Editing a two-helix minibinder against a bacterial peptidylprolyl isomerase

The target, a bacterial peptidylprolyl isomerase or one domain of it, has the sequence: MDRTAPRDFIRVDASAIHGLGVFAKRDIPKGTRVIAYTGERTTRARLVEEARTRGRDLTYVLHVDEGHVIDGAVGGNEARFVNHACAPNCEIYVFDGVPYLYAREDIPPGAELTFDYQLQSMARERLSLRLARLRHPCTCGSPDCRGTLLSAEALRPRFYRHTRGLSPKVFQGEP

The starting binder, 65 residues long, is: WSEELRRELRDLERDARSMRDNIAEYARAGDSPANRNQIRIYERILDAVEERIVQLEDELRDLEQ

This is the structural model for those sequences.
């Protein structure tokens, strides 16, 4: 099996969460490396500049490391259609500079694959939960849904949370 | 068949080593909430991968009997 090709595990179809989604074609055992997230490799700085000056779409951008991203809109595979859930069944791990989606639990046929996007915002260092829910709503349907696609680090701390590092993934510039 | 299982096993063993190294690196970087959360996430993935490795080892053992 080609490690970059998802031929035996998944299919793309309409999603109840959002737009298109990725679904298991068969049982995917816990711990399986499902698919690489492919696309154009570029720097975060270049991508942000292009988005600000030329309106580039950041919908399919995934963080790789401190300065590099992969843009799934350019030469990407089906991984770009994997939707967010606050209680996901998959997680991303970057191995040798390539982001891979791994099953964190057994996934039955027909189940939608999801991972936690943990979006960052560059418009403001931190948002209130109310504004985060308004600007970046999450409709994953999870019982413990945060209501927002933004990571906890993008949110204004309550009196017990000071988790901010400036290591954001650029998915849609607010400003 | 058994060659495909051996290939998956090698790949996952390599992945597990990478995950353990990264966990150790985060642990050396200091005790912060962000580092603890990242370690927890990587440990969850590692546990899943190690479980799959055991399954593959068992399947290979059964095939070679």
């Amino acid at each position: 099996m080609d490690r970059t090709a998802p031929r035996d595990f998944i299919r793309v179809d309409a999603s109840a969460i959002h737009g298109l989604g990725v679904f298991a074609k068969r049982d995917i055992p816990k711990g399986t490396r499902v698919i690489a997230y492919t696309g154009e490799r570029t720097t975060r700085a270049r991508l942000v500049e292009e988005a600000r000056t030329r309106g580039r779409d950041l919908t399919y951008v995934l963080h790789v490391d401190e300065g590099h991203v992969i843009d799934g809109a350019v030469g990407g595979n089906e991984a770009r259609f994997v939707n967010h859930a606050c209680a996901p069944n998959c997680e991303i791990y970057v191995f040798d500079g390539v982001p891979y989606l791994y099953a964190r639990e057994d996934i039955p046929p027909g189940a939608e694959l999801t991972f936690d996007y943990q979006l960052q915002s560059m418009a403001r260092e931190r948002l209130s939960l109310r504004l985060a829910r308004l600007r970046h709503p999450c409709t994953c349907g999870s019982p413990d849904c945060r209501g927002t696609l933004l990571s906890a680090e993008a949110l204004r701390p309550r009196f017990y949370r000071h988790t901010r590092g400036l290591s954001p993934k650029v998915f849609q510039g607010e400003p | 068949w058994s060659e495909e299982l051996r290939r998956e096993l090698r790949d996952l063993e390599r992945d597990a080593r990478s995950m353990r190294d990264n966990i150790a690196e985060y642990a050396r970087a200091g005790d912060s909430p962000a580092n603890r959360n990242q370690i927890r996430i990587y440990e969850r993935i590692l546990d899943a991968v190690e479980e799959r490795i055991v399954q593959l080892e068992d399947e290979l053992r059964d095939l070679e009997q």

The site centres on target strands carrying Glu91, Tyr93, Phe95 and Tyr102, bordered by loop residues including Lys30, Arg33 and Asp96. It offers aromatic surface with charges around the rim. Nothing here was measured in a laboratory: the structures and the effect of each edit are computed predictions. Every edit is made in the binder, and each trial is compared with the parent, the best design so far.

Trial 1 is D11N/M19L, both in helix 1. Asp11 has no steady contact, while Met19 lies against target Tyr93 and Tyr102. What the pair does is sharply reduce predicted binding. No reliable pose emerges. Branched leucine may fit the rings less well than flexible methionine, but the edits cannot be separated.

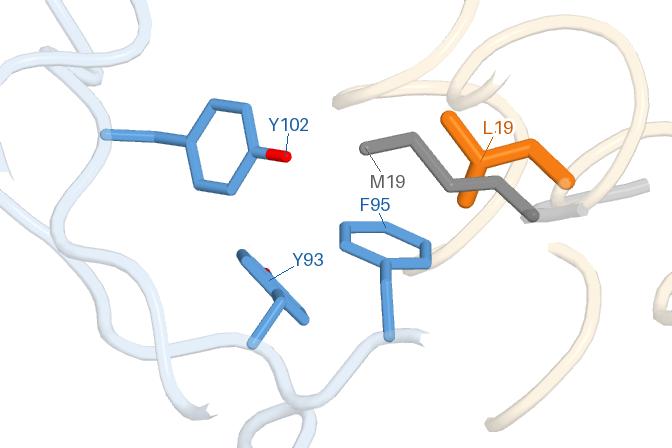
M19L beside target Tyr93, Phe95 and Tyr102, with the old side chain gray, the new one orange and target residues blue. Each close-up shows one of several predicted models, with close polar atoms joined by dashes; a bond that most other predictions lack is treated as absent in the text.

Trial 2 is S18R, in helix 1, where the serine hydrogen-bonds to target Tyr93 and touches Phe95. Predicted affinity shows a large improvement over the parent. Arg18 gives up the hydrogen bonds but lies along Phe95 and forms a salt bridge with target Asp96. Its long aliphatic stem and charged tip probably suit a ring with an acid beyond it. Binder Asp15 and Met19 also gain contact with Phe95, while Arg14 loses it. S18R is carried forward.

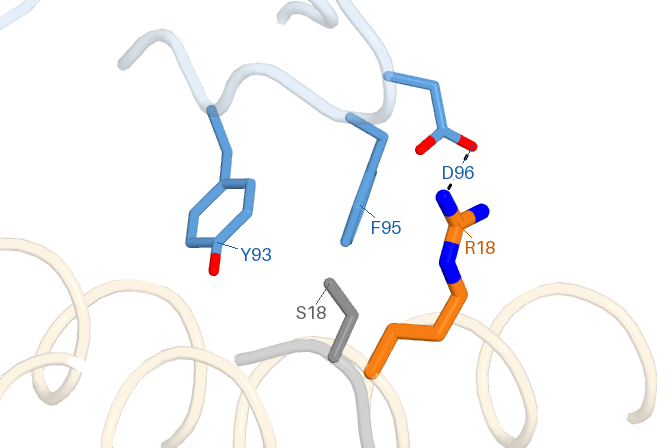
S18R with target Tyr93, Phe95 and Asp96.

Trial 3 is M19F/A48W. Met19 touches target Tyr93, Phe95 and Tyr102, and Ala48, in helix 2, touches target Lys30. Relative to the parent, the variant is predicted to be a far poorer binder. It has no dependable pose, perhaps because two enlargements together crowd this parent's interface.

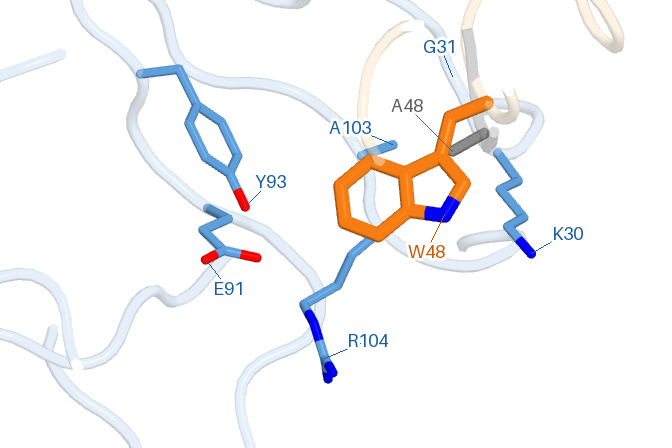
A48W with target Lys30, Glu91, Tyr93 and Arg104.

Trial 4 is Q38E, at a helix 2 position without steady target contact. The edit greatly reduces predicted binding. Glu38 makes no lasting contact either, although the pose shifts, so the contacts do not explain the loss.

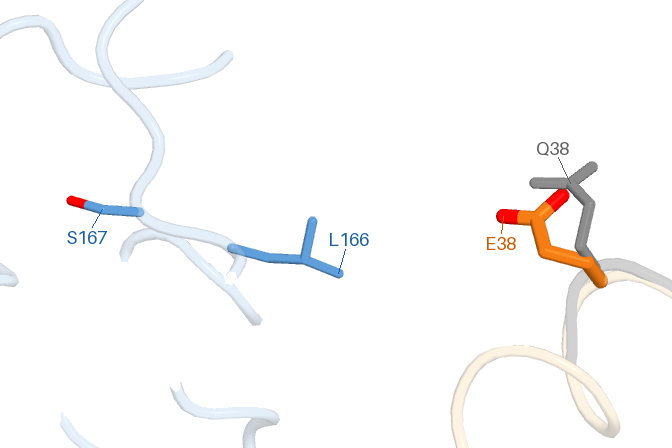
Q38E with target Leu166 and Ser167.

Trial 5 is D11T/E13Q, in helix 1. In this parent Asp11 forms a salt bridge with target Arg33, and Glu13 has no steady partner. Predicted affinity improves on the parent. Thr11 only grazes Arg33 and Gln13 remains free, so the contacts offer no explanation, though that salt bridge appears dispensable. Both edits are kept.

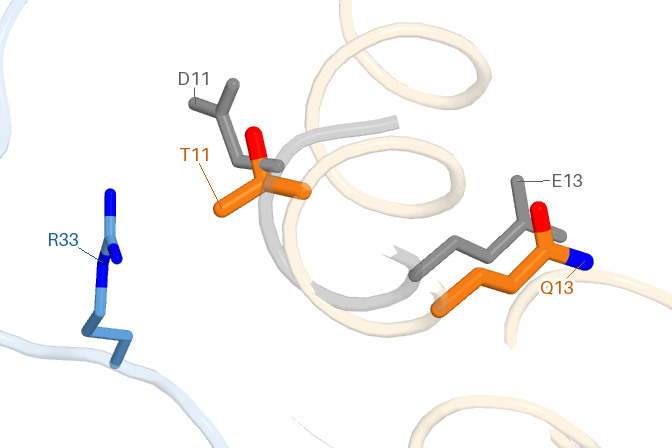
D11T and E13Q with target Arg33.

Trial 6 is M19F/E43Q/A48W. Met19 sits on the target's three rings, Ala48 meets target Lys30, and Glu43 in helix 2 has no steady contact. Compared with the parent, this is a much poorer binder in the prediction. No trustworthy pose is found, so removing the charge at 43 does not rescue the bulky pair.

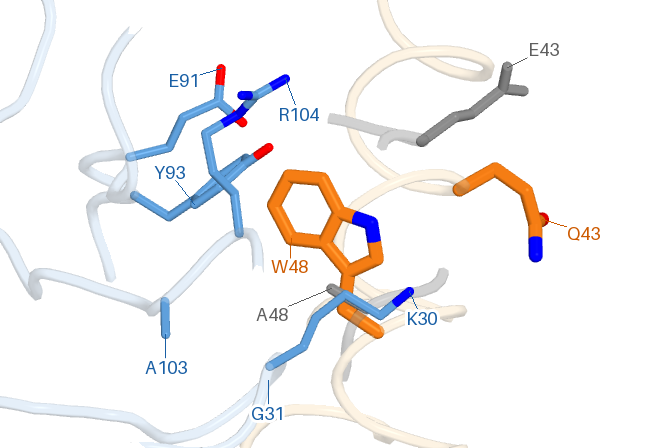
A48W and E43Q with target Lys30, Glu91, Tyr93 and Arg104.

Trial 7 is R7H/I45Q. Arg7 in helix 1 has no steady contact, whereas Ile45 in helix 2 rests on target Glu91, Tyr93 and Tyr102. What these edits do is reduce predicted binding. His7 stays free. Gln45 keeps Tyr93 and hydrogen-bonds to the backbone of target Ile92, but loses the other two contacts. The pose shifts, and binder Glu51 no longer lies against target Lys30. The new hydrogen bond may not repay the lost packing.

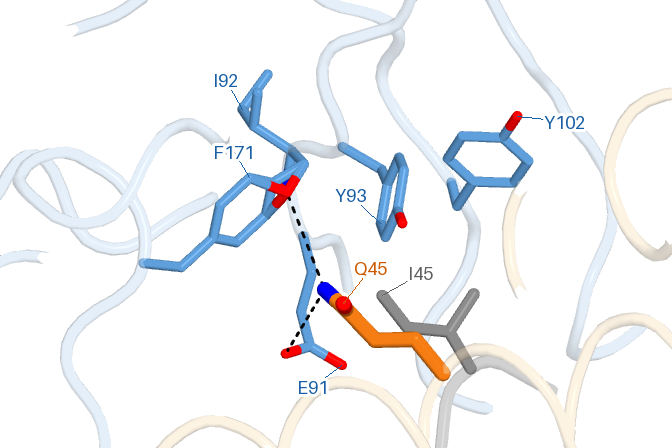
I45Q with target Glu91, Ile92, Tyr93 and Tyr102.

Trial 8 applies M19F/A48W to the current parent, where Met19 still meets the target's rings and Ala48 its Lys30. Predicted affinity declines steeply. The pose is again unresolved, so the edits at 11 and 13 have not made this pair tolerable.

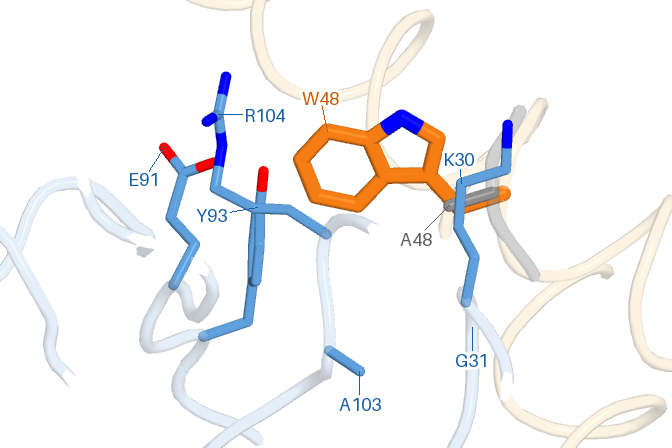
A48W with target Lys30, Glu91, Tyr93 and Arg104.

Trial 9 is R14L/M19N, in helix 1. Arg14 sits near the like charge of target Arg33, and Met19 covers the aromatic patch. Against the parent, the variant is modelled as a far weaker binder, with no reliable pose. A short, polar asparagine probably covers the rings poorly, outweighing any relief of repulsion, though neither edit is tested alone.

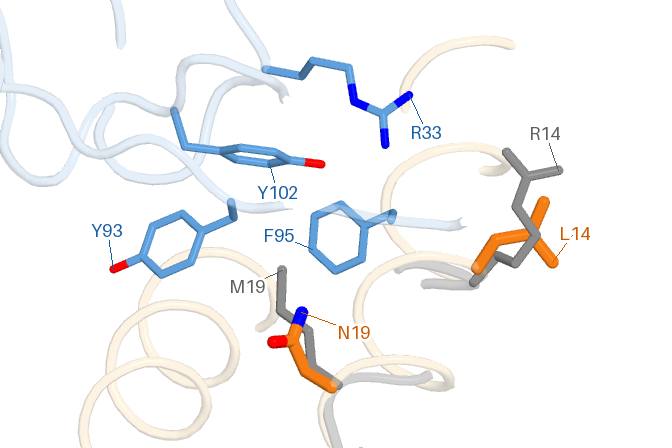
M19N and R14L with target Arg33, Tyr93, Phe95 and Tyr102.

Trial 10 is T11S/V49D. Thr11 brushes target Arg33, and Val49 in helix 2 lies against target Tyr102. The pair sharply lowers predicted binding. No pose can be assigned with confidence. The likelier cause is Asp49, since burying a carboxylate against a ring costs it its water without supplying a counter-charge.

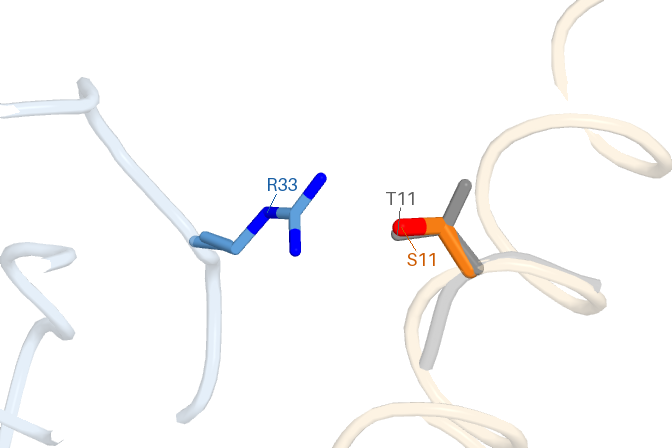
T11S with target Arg33, the variant laid onto the parent's pose.

Trial 11 is D15N/A48M. Asp15 in helix 1 forms a salt bridge with target Arg33, hydrogen-bonds to Tyr102 and touches Phe95, while Ala48 meets target Lys30. Predicted affinity falls far below the parent's. The pose is uncertain. Neutral asparagine cannot keep the salt bridge, a plausible cause, although Met48 may contribute.

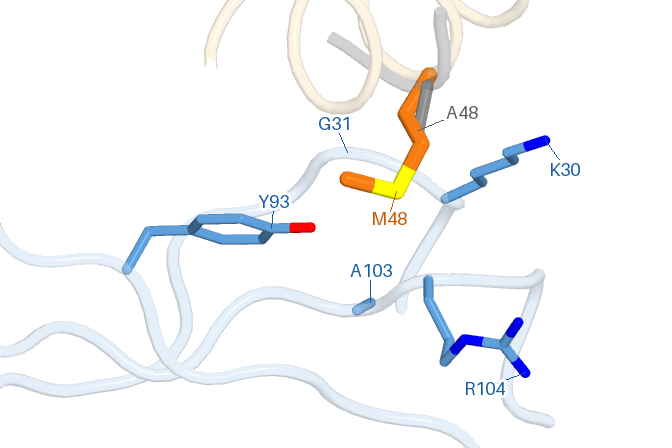
A48M with target Lys30, Tyr93 and Arg104.

Trial 12 is M19F/I41R/I45G. Met19 covers the target's three rings. In helix 2, Ile41 only skims target Glu91, and Ile45 rests on Glu91, Tyr93 and Tyr102. Relative to the parent, the variant is predicted to be a better binder. Phe19 keeps all three ring contacts. Arg41 lies against target Glu91 and Tyr93, forms a salt bridge with Glu91 and hydrogen-bonds to the Ile92 backbone. The backbones of Arg41 and Gly45 both hydrogen-bond to Tyr93. In the shifted pose, binder Asn22 trades its bond to Tyr93 for one to the target's Val94 backbone.

Removing the side chain at 45 may make room for both Phe19 and Arg41, though no edit can be credited alone. Phenylalanine at 19 is evidently acceptable in this setting. All three edits are carried forward.

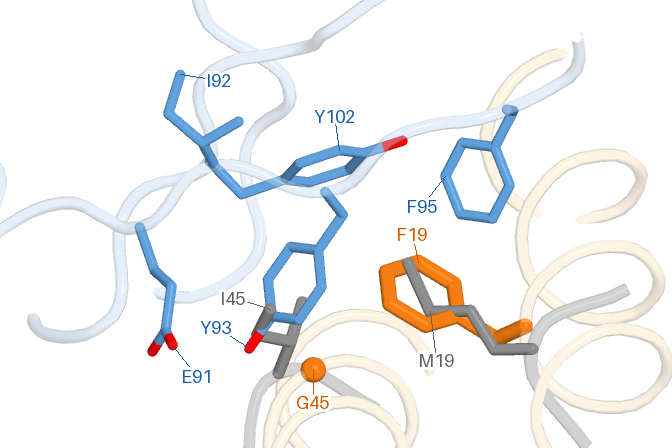
M19F and I45G with target Glu91, Ile92, Tyr93, Phe95 and Tyr102.

Trial 13 is E4Y/L12H/R41T. In helix 1, Glu4 grazes target Pro6, and Leu12 grazes target Gly31, Arg33 and Tyr102. Arg41 engages target Glu91, Ile92 and Tyr93. What the trio does is reduce predicted binding. The pose shifts, with Tyr4 touching target Thr4 and His12 hydrogen-bonding to the Gly31 backbone. Thr41 retains only Tyr93, and losing the salt bridge and the bond to Ile92 probably outweighs those gains.

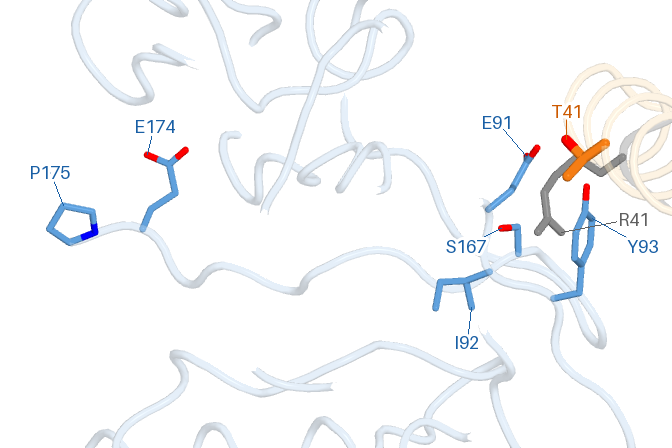
R41T with target Glu91, Ile92 and Tyr93.

Trial 14 is Y42H, in helix 2. Tyr42 lies against target Tyr93 and Phe95 and hydrogen-bonds to the Val94 backbone. Predicted affinity shows no real departure from the parent. His42 touches only Tyr93, suggesting that the tyrosine's other contacts add little. The parent keeps Tyr42.

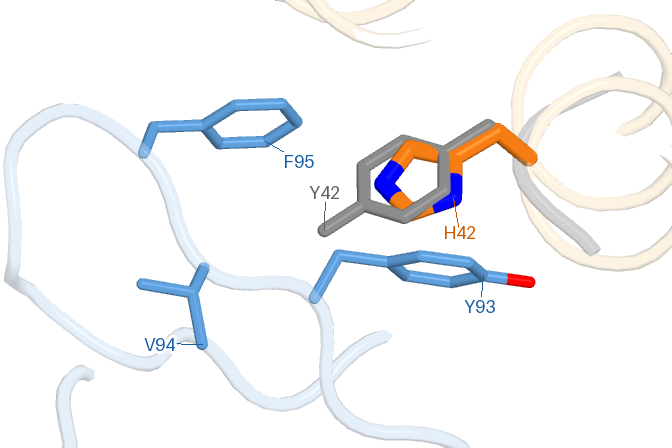
Y42H with target Tyr93, Val94 and Phe95.

Trial 15 is W1Y/E4R/L12R. Trp1, at the binder's N-terminus, has no steady contact, Glu4 brushes target Pro6, and Leu12 lightly touches target Gly31, Arg33 and Tyr102. Compared with the parent, the variant is expected to bind more weakly. Tyr1 and Arg4 find no steady partner, and Arg12 skims Gly31 and Arg33. The pose shifts, and binder Arg18 loses its salt bridge to target Asp96. Added positive charge near Arg33 may be responsible.

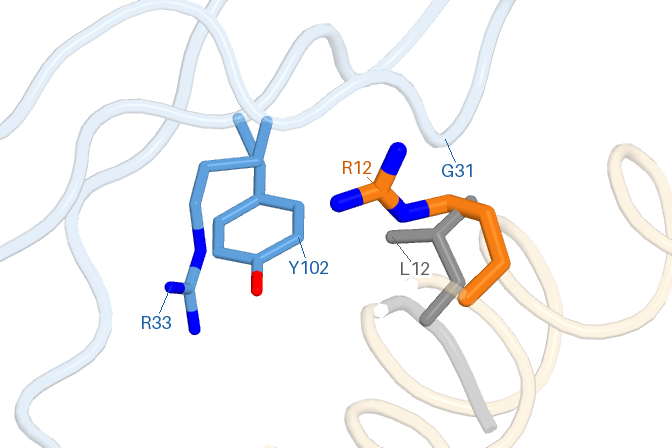
L12R with target Gly31, Arg33 and Tyr102.

Trial 16 is D47G/A48W, in helix 2. Asp47 has no steady contact, and Ala48 touches target Lys30. The pair leaves predicted binding about as it was, and is not kept. Gly47 stays free, while Trp48 spreads over target Lys30, Glu91, Tyr93 and Arg104. The pose shifts and binder Arg41 stops packing against Glu91, which may offset the added contact. Phe19 and Trp48 can now coexist, possibly because Gly45 leaves room.

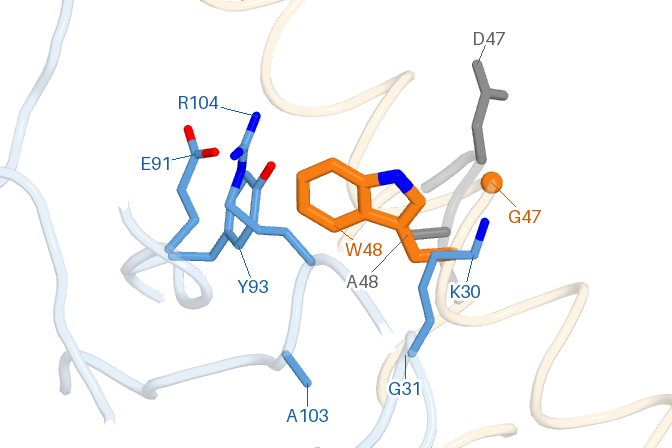
A48W and D47G with target Lys30, Glu91, Tyr93 and Arg104.

Trial 17 is N37R/Y42H/A48W, all in helix 2. Asn37 has no steady partner, Tyr42 meets target Tyr93, Val94 and Phe95, and Ala48 meets target Lys30. Predicted affinity is about level with the parent's, and the parent stays. Arg37 forms a salt bridge with target Glu153, His42 keeps only Tyr93, and Trp48 makes the same broad contacts as before. More contacts need not mean stronger predicted binding.

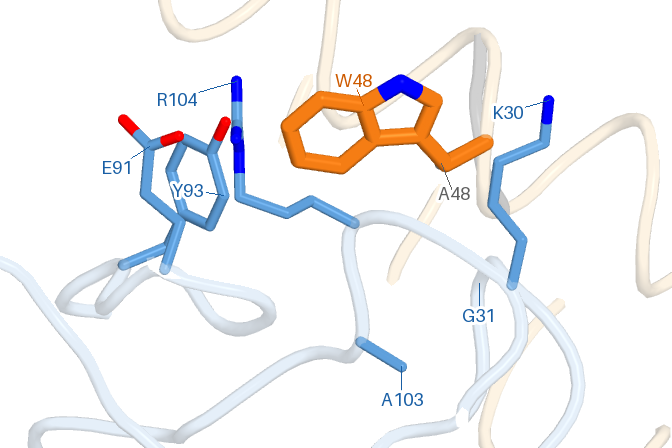
A48W with target Lys30, Glu91, Tyr93 and Arg104.

The best design overall comes from trial 12 and carries D11T/E13Q/S18R/M19F/I41R/I45G. It has a confidently modelled interface and is predicted to bind far better than the start. Its sequence is: WSEELRRELRTLQRDARRFRDNIAEYARAGDSPANRNQIRRYERGLDAVEERIVQLEDELRDLEQ

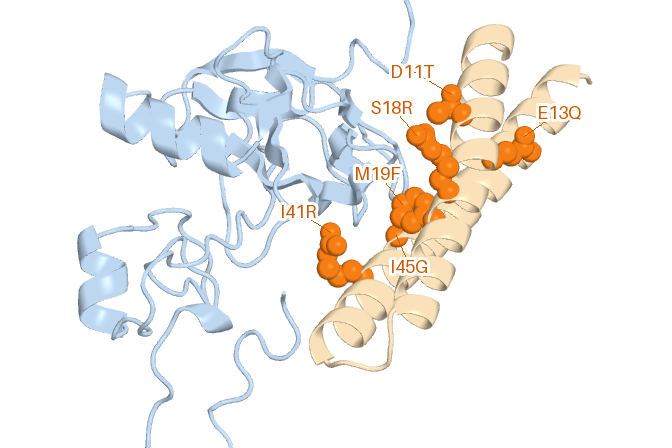
The whole final complex, with the target pale blue, the binder pale orange and side chains that differ from the start as orange spheres.

The predictions favor a binder that covers the target's Tyr93, Phe95 and Tyr102 with nonpolar surface and pairs with the charges around them. The clearest single gain is arginine at binder position 18, which spans target Phe95 and Asp96. Phenylalanine at 19, arginine at 41 and glycine at 45 are favored as a set, covering the rings and engaging target Glu91. The best design also keeps Asp15 opposite target Arg33, Val49 against Tyr102, and Arg44 and Glu51 paired with Glu91 and Lys30. Position 42 accepts tyrosine or histidine, and with Gly45 present, position 48 tolerates tryptophan without predicted benefit.

The predictions disfavor glutamate at 38, and Phe19 combined with Trp48 while Ile45 remains. On the weaker evidence of combined edits, they also argue against leucine or asparagine at 19, neutralizing Asp15, an acid at 49, glutamine at 45, shortening Arg41, and extra positive charge near the binder's N-terminus.